# An antibody Fv against the charged helix of TON_0641

An arginine on a lysine-rich helix marked the center of this site on UPF0235 protein TON_0641 from Thermococcus onnurineus. The structures and every effect on binding described here came from a predictive model and its assessment of the interface, not from measurement.

Target sequence: MKFIRETKDGAVILLYVQPKAKKNEIEGVDEWRGRLKVKIKAPPVEGKANKEVVRFFSKMLGTEVEIIRGGTSREKDLLVKGFSSKEVLKKLGL

Starting Fv: VH: QVQLQESGPGLVKPSETLSLTCTVSGFSIRSADWHWVRQAPGKGLEWLGVIEYDGDKHYNTPFTSRLTISVDTSKNQFSLKLSSVTAADTAVYYCAREKNLYLEHWGQGTLVTVSS VL: EIVLTQSPDFQSVTPKEKVTITCRASQSVGRLLHWYQQKPDQSPKLLIKHATSLLSGIPSRFSGSGSGTDFTLTINSLEAEDAATYYCQQTAEYPYTFGQGTKLEIK

Structure prediction before any mutation:
């Protein structure tokens, strides 16, 4: 899967974020970008989109996550500490 | 450093409205989720509700008709109002800041006694 | 609503003893379970976030384990200052809920 990487610190999910959505949802894999497309209900201001991304994925994965790259970009890299990429794919249903 | 301080009357008469304010310093109220938790004397912690950074509110089921949580961004404060109080609402009330789905910062608590 | 049941409700303990407190959730909370310590007349203090992650400044004698429905807080070598009430809390879904508490006292 192009959108997820194994690292020494855990799994990293490569996201493409669409802010200002009506609800949070995963749209699917963008094979061309190699990113997981996600709609986020928060506006793209004052770190609100980042906070909503973290909350959405933490609740979905049942664990703490962190944005490690792309804090002001639609392309965000999300670290899932202590989980393998296989474990994360299973939790995402992919 | 984030600090939270509860304030309000320590004594409230039955059937009236309990009103508390939490003053936040060292952090913008607009960038976090803010909770109220209470503890009756000698009892455990009871989660009351939250106002989220975007203004969305969630209340614990027994309180949905009586509880209002609000924010005053100009004063960097959030507030609790609990209507129609009884002696069962006597408790220490805490405000708290959520970080990454846990309550990291707590106020010192304020005792509210409901008595005639 | 997710109910958290702690065990035991109360334990009288000797210093240097290993202490184990359990928290059982009525449905899965993943790792979104946290442990707080509360001493008399004080606010709760977060010890462990996300089931296993020790907060900065908390002594290493504290540890947490578990996932899903069954969780454990362990104090490997009890100190007198650890006499307190301990609460688990879930944040997997609203309403957030606390366990009923476990009171530890020094013999």
């Amino acid at each position: 899967m192009k959108f997820i990487r194994e690292t020494k610190d855990g799994a990293v999910i490569l996201l493409y974020v669409q802010p200002k959505a009506k609800k949070n949802e995963i749209e699917g894999v963008d094979e061309w970008r190699g990113r997981l497309k996600v709609k986020i209900k928060a506006p793209p201001v004052e770190g609100k989109a980042n906070k909503e991304v973290v909350r959405f994925f933490s609740k979905m994965l049942g664990t703490e996550v962190e944005i490690i790259r792309g804090g002001t970009s639609r392309e965000k890299d999300l670290l899932v500490k202590g989980f393998s990429s296989k474990e994360v794919l299973k939790k995402l249903g992919l | 450093q984030v600090q939270l301080q509860e304030s309000g009357p320590g004594l409230v008469k039955p059937s009236e409205t309990l009103s508390l304010t939490c003053t936040v310093s060292g952090f913008s109220i607009r960038s976090a989720d803010w909770h109220w938790v209470r503890q009756a004397p000698g009892k455990g912690l009871e989660w009351l509700g939250v106002i989220e950074y975007d203004g969305d509110k969630h209340y614990n089921t027994p309180f949905t008709s009586r509880l209002t949580i609000s924010v005053d961004t100009s004063k960097n404060q959030f507030s609790l109002k609990l209507s129609s109080v009884t002696a069962a609402d006597t408790a220490v009330y805490y405000c708290a800041r959520e970080k990454n789905l846990y309550l990291e910062h707590w106020g010192q608590g304020t005792l509210v006694t409901v008595s005639s | 609503e997710i109910v958290l049941t702690q065990s035991p409700d109360f334990q009288s303990v000797t210093p240097k003893e290993k202490v184990t407190i359990t928290c059982r959730a009525s449905q899965s909370v993943g790792r979104l379970l946290h442990w707080y310590q509360q001493k008399p007349d004080q606010s709760p203090k977060l010890l462990i976030k996300h089931a296993t992650s020790l907060l900065s400044g908390i002594p290493s004698r504290f540890s947490g384990s578990g996932s899903g429905t069954d969780f454990t807080l362990t104090i490997n070598s009890l100190e007198a200052e650890d006499a307190a009430t301990y609460y688990c809390q879930q944040t997997a879904e609203y309403p957030y809920t606390f366990g009923q508490g476990t009171k530890l006292e020094i013999k």

Numbering ran sequentially along each chain, without an antibody scheme. That arginine, target Arg55, initially formed salt bridges with heavy-chain Asp33 and Glu52, while the light chain met target Gly62, Thr63 and Glu64. Each variant was compared with the parent sequence, the best design up to that point.

## The rim and the heavy-chain loops

The first variant, heavy-chain L103F + light-chain L55E, replaced leucines that had no consistent target contact. It was a poorer predicted binder. The complex could not be placed reliably, and the contacts implicated neither replacement.

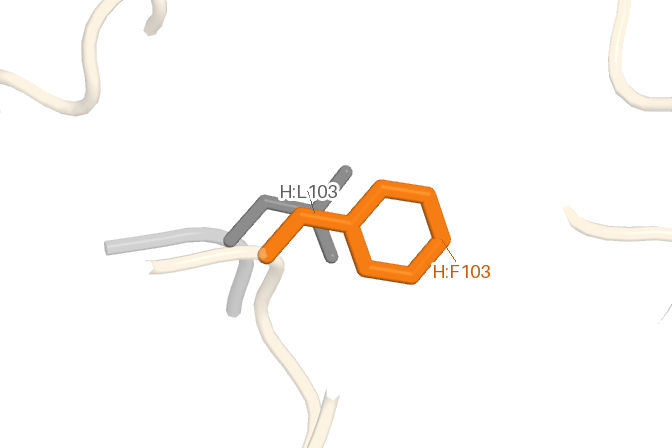
Heavy-chain L103F is shown with the old side chain gray and the new one orange; target residues, blue in close-ups, were too distant to draw. The close-ups each come from a single predicted structure, whose polar contacts are dashed; only those that persist from model to model count as bonds in the text.

Heavy-chain D54W replaced a CDR-H2 aspartate that grazed target Lys41. The change was computed to be unfavorable. The Fv adopted a different pose, with the tryptophan against target Val45, Gly47, Lys48 and Lys51, suggesting that the original arrangement suited a small acid better than a bulky ring.

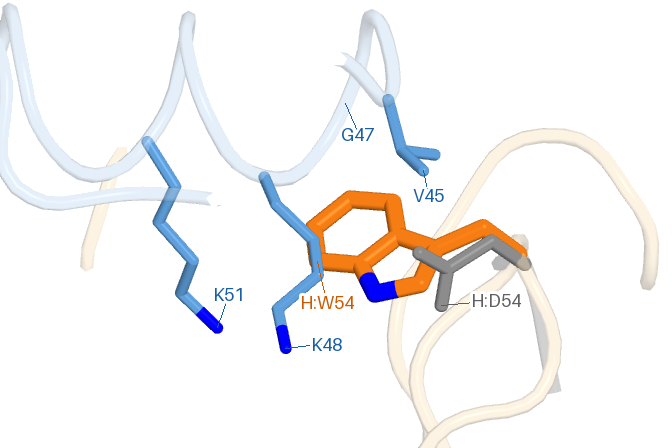
Heavy-chain D54W is shown with target Val45, Gly47, Lys48 and Lys51, the old binder overlaid on the new pose.

In heavy-chain R30S + light-chain Y96F, the arginine had brushed target Glu46 and Lys48, and the tyrosine target Lys59. The pair was predicted to be neutral. The serine stayed near target Lys48, and the phenylalanine found no regular partner. Light-chain Arg31 gained a hydrogen bond to the target Gly82 backbone, perhaps offset by heavy-chain Leu101 leaving target Arg55.

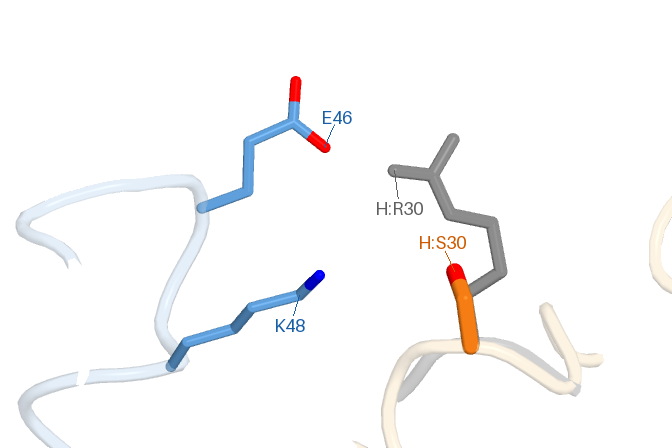
Heavy-chain R30S is shown with target Glu46 and Lys48.

Heavy-chain D33W replaced the CDR-H1 aspartate that bridged target Lys51 and Arg55. This variant was predicted to bind far more weakly. No reliable pose emerged, probably because a large neutral ring could neither pair with those charges nor fit the aspartate's space.

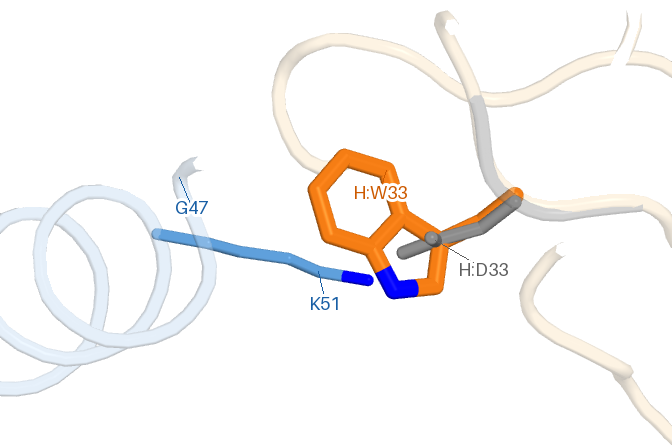
Heavy-chain D33W is shown with target Gly47 and Lys51, the old binder overlaid on the new pose.

Heavy-chain A32S + K57T changed an alanine that skimmed target Lys51 and a lysine with no regular partner. Predicted binding was about the same. Both positions remained peripheral, which likely explained the tolerance.

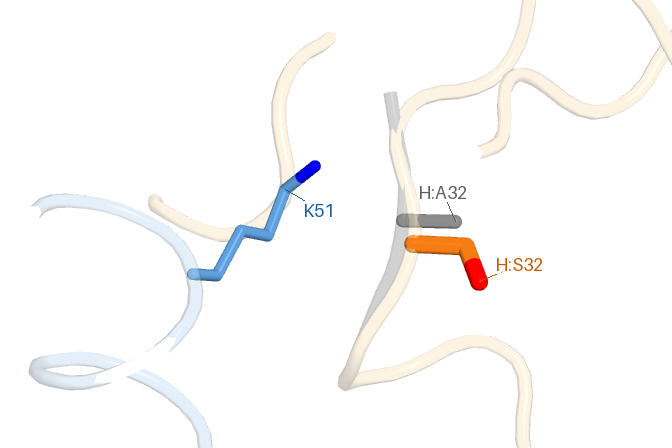
Heavy-chain A32S is shown with target Lys51.

Heavy-chain S31D + L103F altered a serine in faint contact with target Lys51 and a leucine off the interface. The computed effect was neutral. The aspartate formed no salt bridge, and the phenylalanine stayed unengaged. Light-chain Tyr96 gained a hydrogen bond to target Lys59, possibly balancing contacts lost elsewhere.

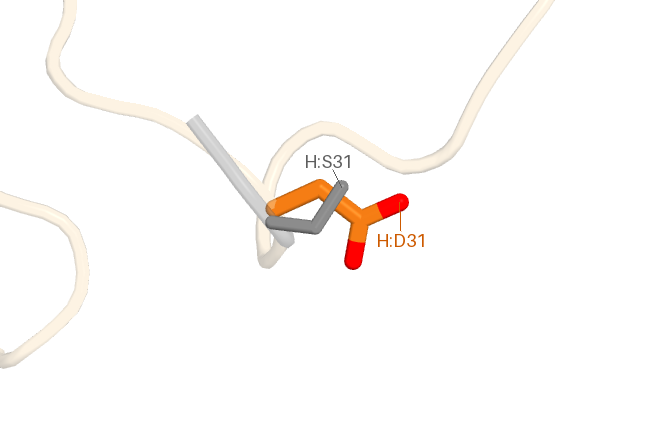
Heavy-chain S31D is shown with no target residue in range.

Heavy-chain D56E lengthened a CDR-H2 acid that only just reached target Lys41. It was predicted to be slightly beneficial and entered the parent sequence. The glutamate formed a salt bridge with that lysine, so the extra reach probably helped in this background.

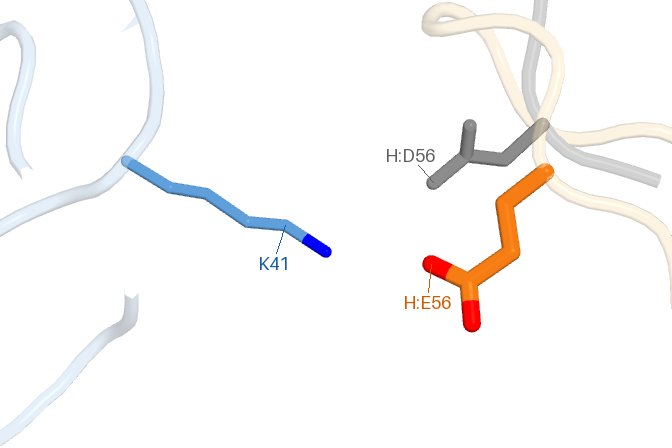
Heavy-chain D56E is shown with target Lys41.

## The light chain at the end of the helix

Light-chain A92I enlarged a CDR-L3 alanine that grazed target Lys59. The replacement was predicted to be neutral. Isoleucine made similarly faint contact, apparently adding little packing. Target Glu64 traded its salt bridge with light-chain Lys49 for hydrogen bonds with heavy-chain Asn100 and light-chain His50.

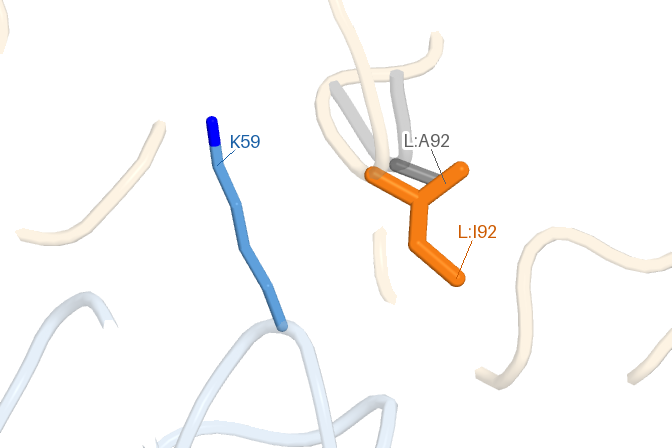
Light-chain A92I is shown with target Lys59.

Light-chain G30H added a side chain where CDR-L1 lightly met target Gly62. It was computed to be strongly unfavorable. The model found no dependable pose; the loop may have needed glycine's small size or backbone freedom.

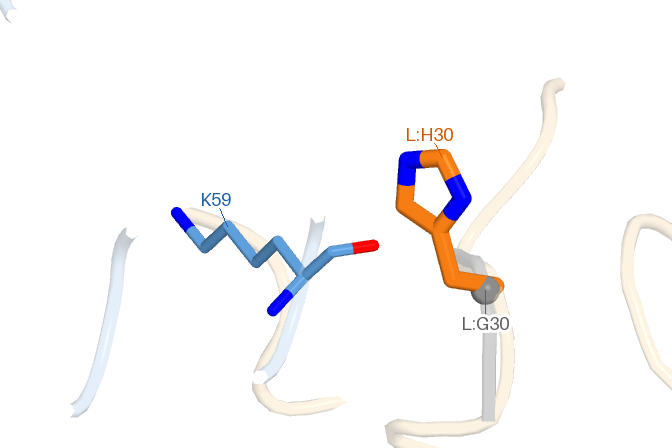
Light-chain G30H is shown with target Lys59, the old binder overlaid on the new pose.

## The charged face of the helix

Heavy-chain S31D + E52R replaced the serine near target Lys51 and the glutamate paired with target Arg55. The variant was a far better predicted binder and became the parent sequence. Heavy-chain Asp31 formed a salt bridge with target Lys48, while heavy-chain Arg52 bridged target Glu52 and lay against target Arg55. Light-chain Tyr96 also gained a hydrogen bond to target Arg55.

These gains apparently outweighed placing a positive charge near target Lys41 and Arg55 and losing the bridge from heavy-chain Asp33 to target Lys51. S31D had earlier been part of a neutral pair, but E52R was never tested alone, so the credit belonged to the combination.

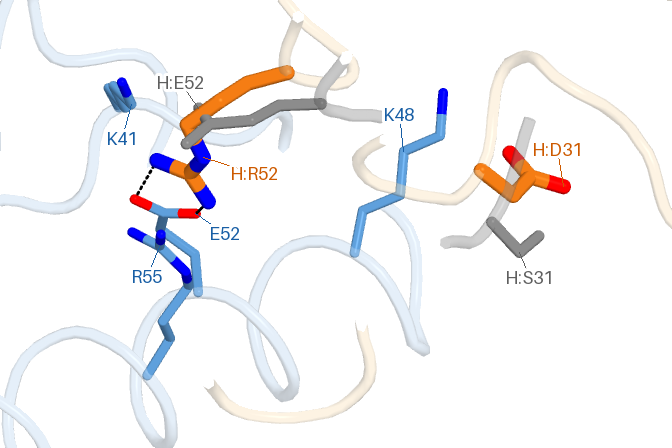
Heavy-chain S31D + E52R is shown with target Lys41, Lys48, Glu52 and Arg55.

## The light chain and the loop beyond the helix

Light-chain L32D replaced a leucine resting against target Lys59, Gly62 and Thr63. It was predicted to be severely deleterious. The pose became uncertain, plausibly because the carboxylate removed nonpolar packing and was costly to shield from water.

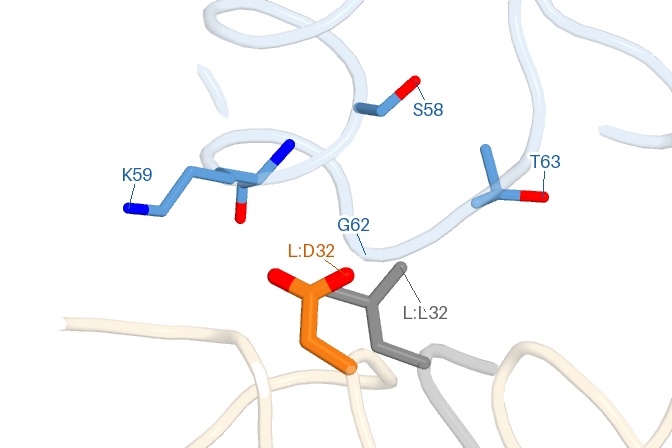
Light-chain L32D is shown with target Ser58, Lys59, Gly62 and Thr63.

Light-chain L55A + A92I changed a leucine without lasting target contact and the alanine bordering target Lys59. Computed binding hardly moved. The isoleucine only skimmed target Lys59 and Gly62. Heavy-chain Asp33 regained its bridge to target Lys51 while heavy-chain Asp31 lost its own to target Lys48, among shifts that may have canceled.

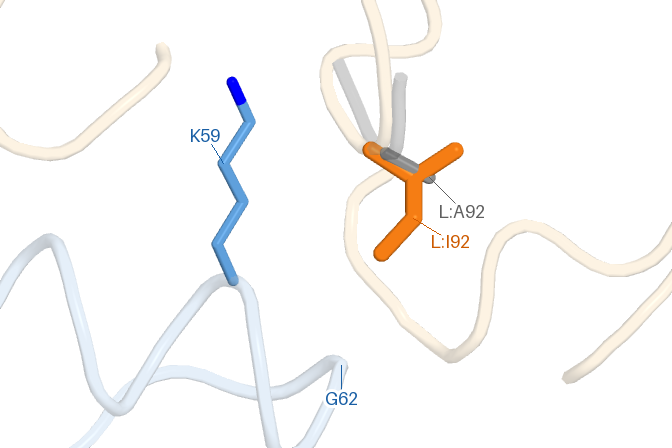
Light-chain A92I is shown with target Lys59 and Gly62.

Light-chain A92I was then made alone, again replacing the alanine beside target Lys59. The prediction was neutral. Contact with target Lys59 and Gly62 was marginal, suggesting that there was no pocket to fill.

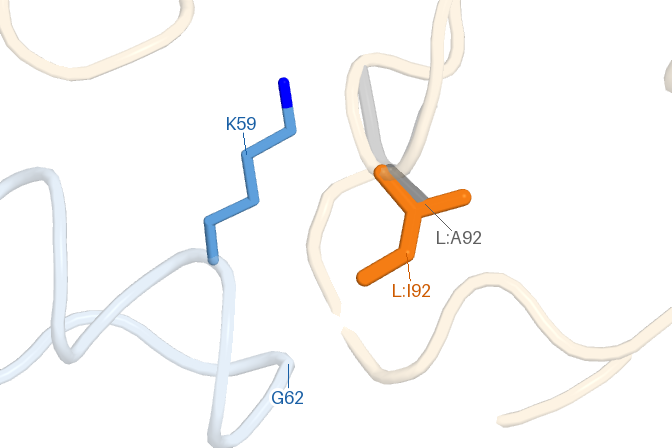
Light-chain A92I appears beside target Lys59 and Gly62.

## The helix and its flanks

Heavy-chain E56D shortened the glutamate that bridged target Lys41. The reversal was computed to be neutral, and the parent sequence kept glutamate. Aspartate now made the same bridge, so the charge pair seemed to matter more than side-chain length.

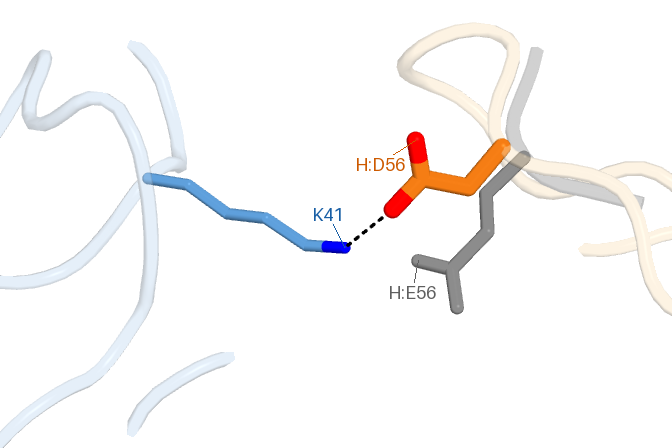
Heavy-chain E56D is shown with target Lys41.

Heavy-chain R30S + light-chain A92I replaced residues that brushed target Lys48 and Lys59, respectively. This was a much poorer predicted binder. Both new side chains remained marginal, but packing was lost between heavy-chain Tyr53 and target Ala42, heavy-chain Leu101 and target Ser58, and light-chain Arg31 and target Thr63. Contacts at the replaced positions did not explain so large a decline.

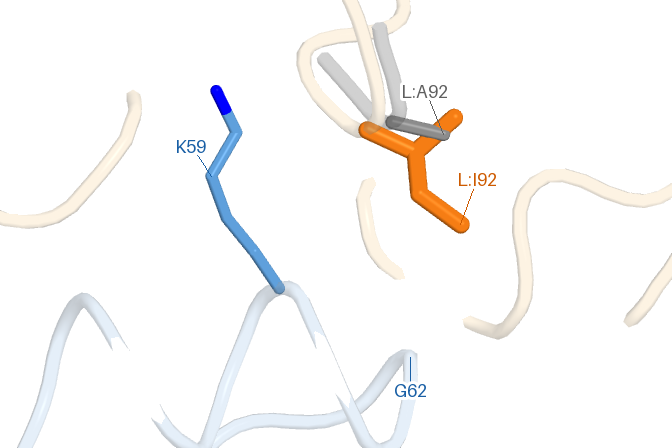
Light-chain A92I is drawn with target Lys59 and Gly62.

Heavy-chain R30S + light-chain Y96F recurred, with the arginine grazing target Lys48 and the tyrosine now hydrogen-bonded to target Arg55. The variant was predicted to bind more tightly, and both replacements were kept. The phenylalanine made only faint contact with target Arg55, while the backbone of light-chain Ala92 gained a hydrogen bond to target Lys59. CDR-L3 may have settled more favorably, although neither replacement was isolated. The pair's earlier neutrality suggested a dependence on the surrounding sequence.

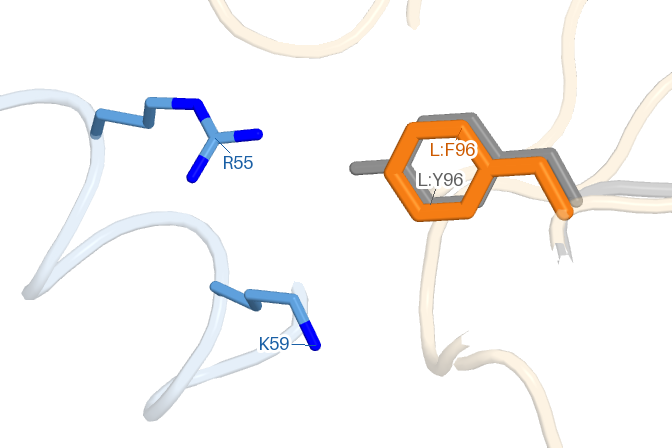
Light-chain Y96F is shown with target Arg55 and Lys59.

Heavy-chain R52Y replaced the arginine that bridged target Glu52, lay against target Arg55 and approached target Lys41. It was computed to be highly unfavorable. Tyrosine kept the packing against target Arg55 but could not form the salt bridge, and heavy-chain Glu98 lost its bridge to target Arg55. As the original glutamate had also lacked a bridge to target Glu52, that pairing was probably arginine's advantage.

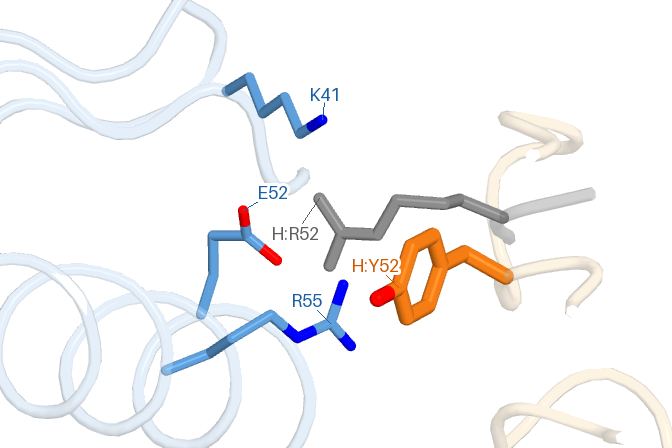
Heavy-chain R52Y is shown with target Lys41, Glu52 and Arg55.

## The whole interface

The best design carried heavy-chain R30S + S31D + E52R + D56E and light-chain Y96F. It was a far better predicted binder than the starting Fv, with a confidently modeled interface.

Final Fv: VH: QVQLQESGPGLVKPSETLSLTCTVSGFSISDADWHWVRQAPGKGLEWLGVIRYDGEKHYNTPFTSRLTISVDTSKNQFSLKLSSVTAADTAVYYCAREKNLYLEHWGQGTLVTVSS VL: EIVLTQSPDFQSVTPKEKVTITCRASQSVGRLLHWYQQKPDQSPKLLIKHATSLLSGIPSRFSGSGSGTDFTLTINSLEAEDAATYYCQQTAEYPFTFGQGTKLEIK

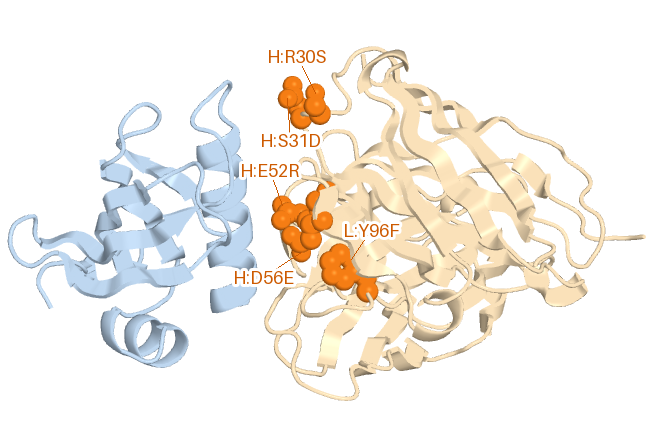
The final complex is shown with the target pale blue, the binder pale orange and side chains that differ from the start as orange spheres.

The predictions favored heavy-chain acids facing the target's basic residues: Asp31 for target Lys48, Asp33 and Glu98 for target Arg55, and Asp54 with either acid at position 56 for target Lys41. Among these acids, they favored arginine at heavy-chain position 52, paired with target Glu52, which heavy-chain Tyr53 also hydrogen-bonded.

Toward the end of the helix, the favored design relied on nonpolar packing from heavy-chain Leu101 and light-chain Leu32, and on backbone hydrogen bonds from light-chain Arg31 and Ala92 to target Gly62 and Lys59. Heavy-chain Asn100 and light-chain Lys49 supplied polar partners for target Glu64. Heavy-chain Ser30 with light-chain Phe96 was favored only after the other heavy-chain replacements.

The predictions disfavored tryptophan at heavy-chain positions 33 and 54, tyrosine at heavy-chain 52, histidine in place of light-chain Gly30, and an acid at light-chain 32. Isoleucine at light-chain 92 brought no predicted gain and was strongly disfavored alongside heavy-chain R30S.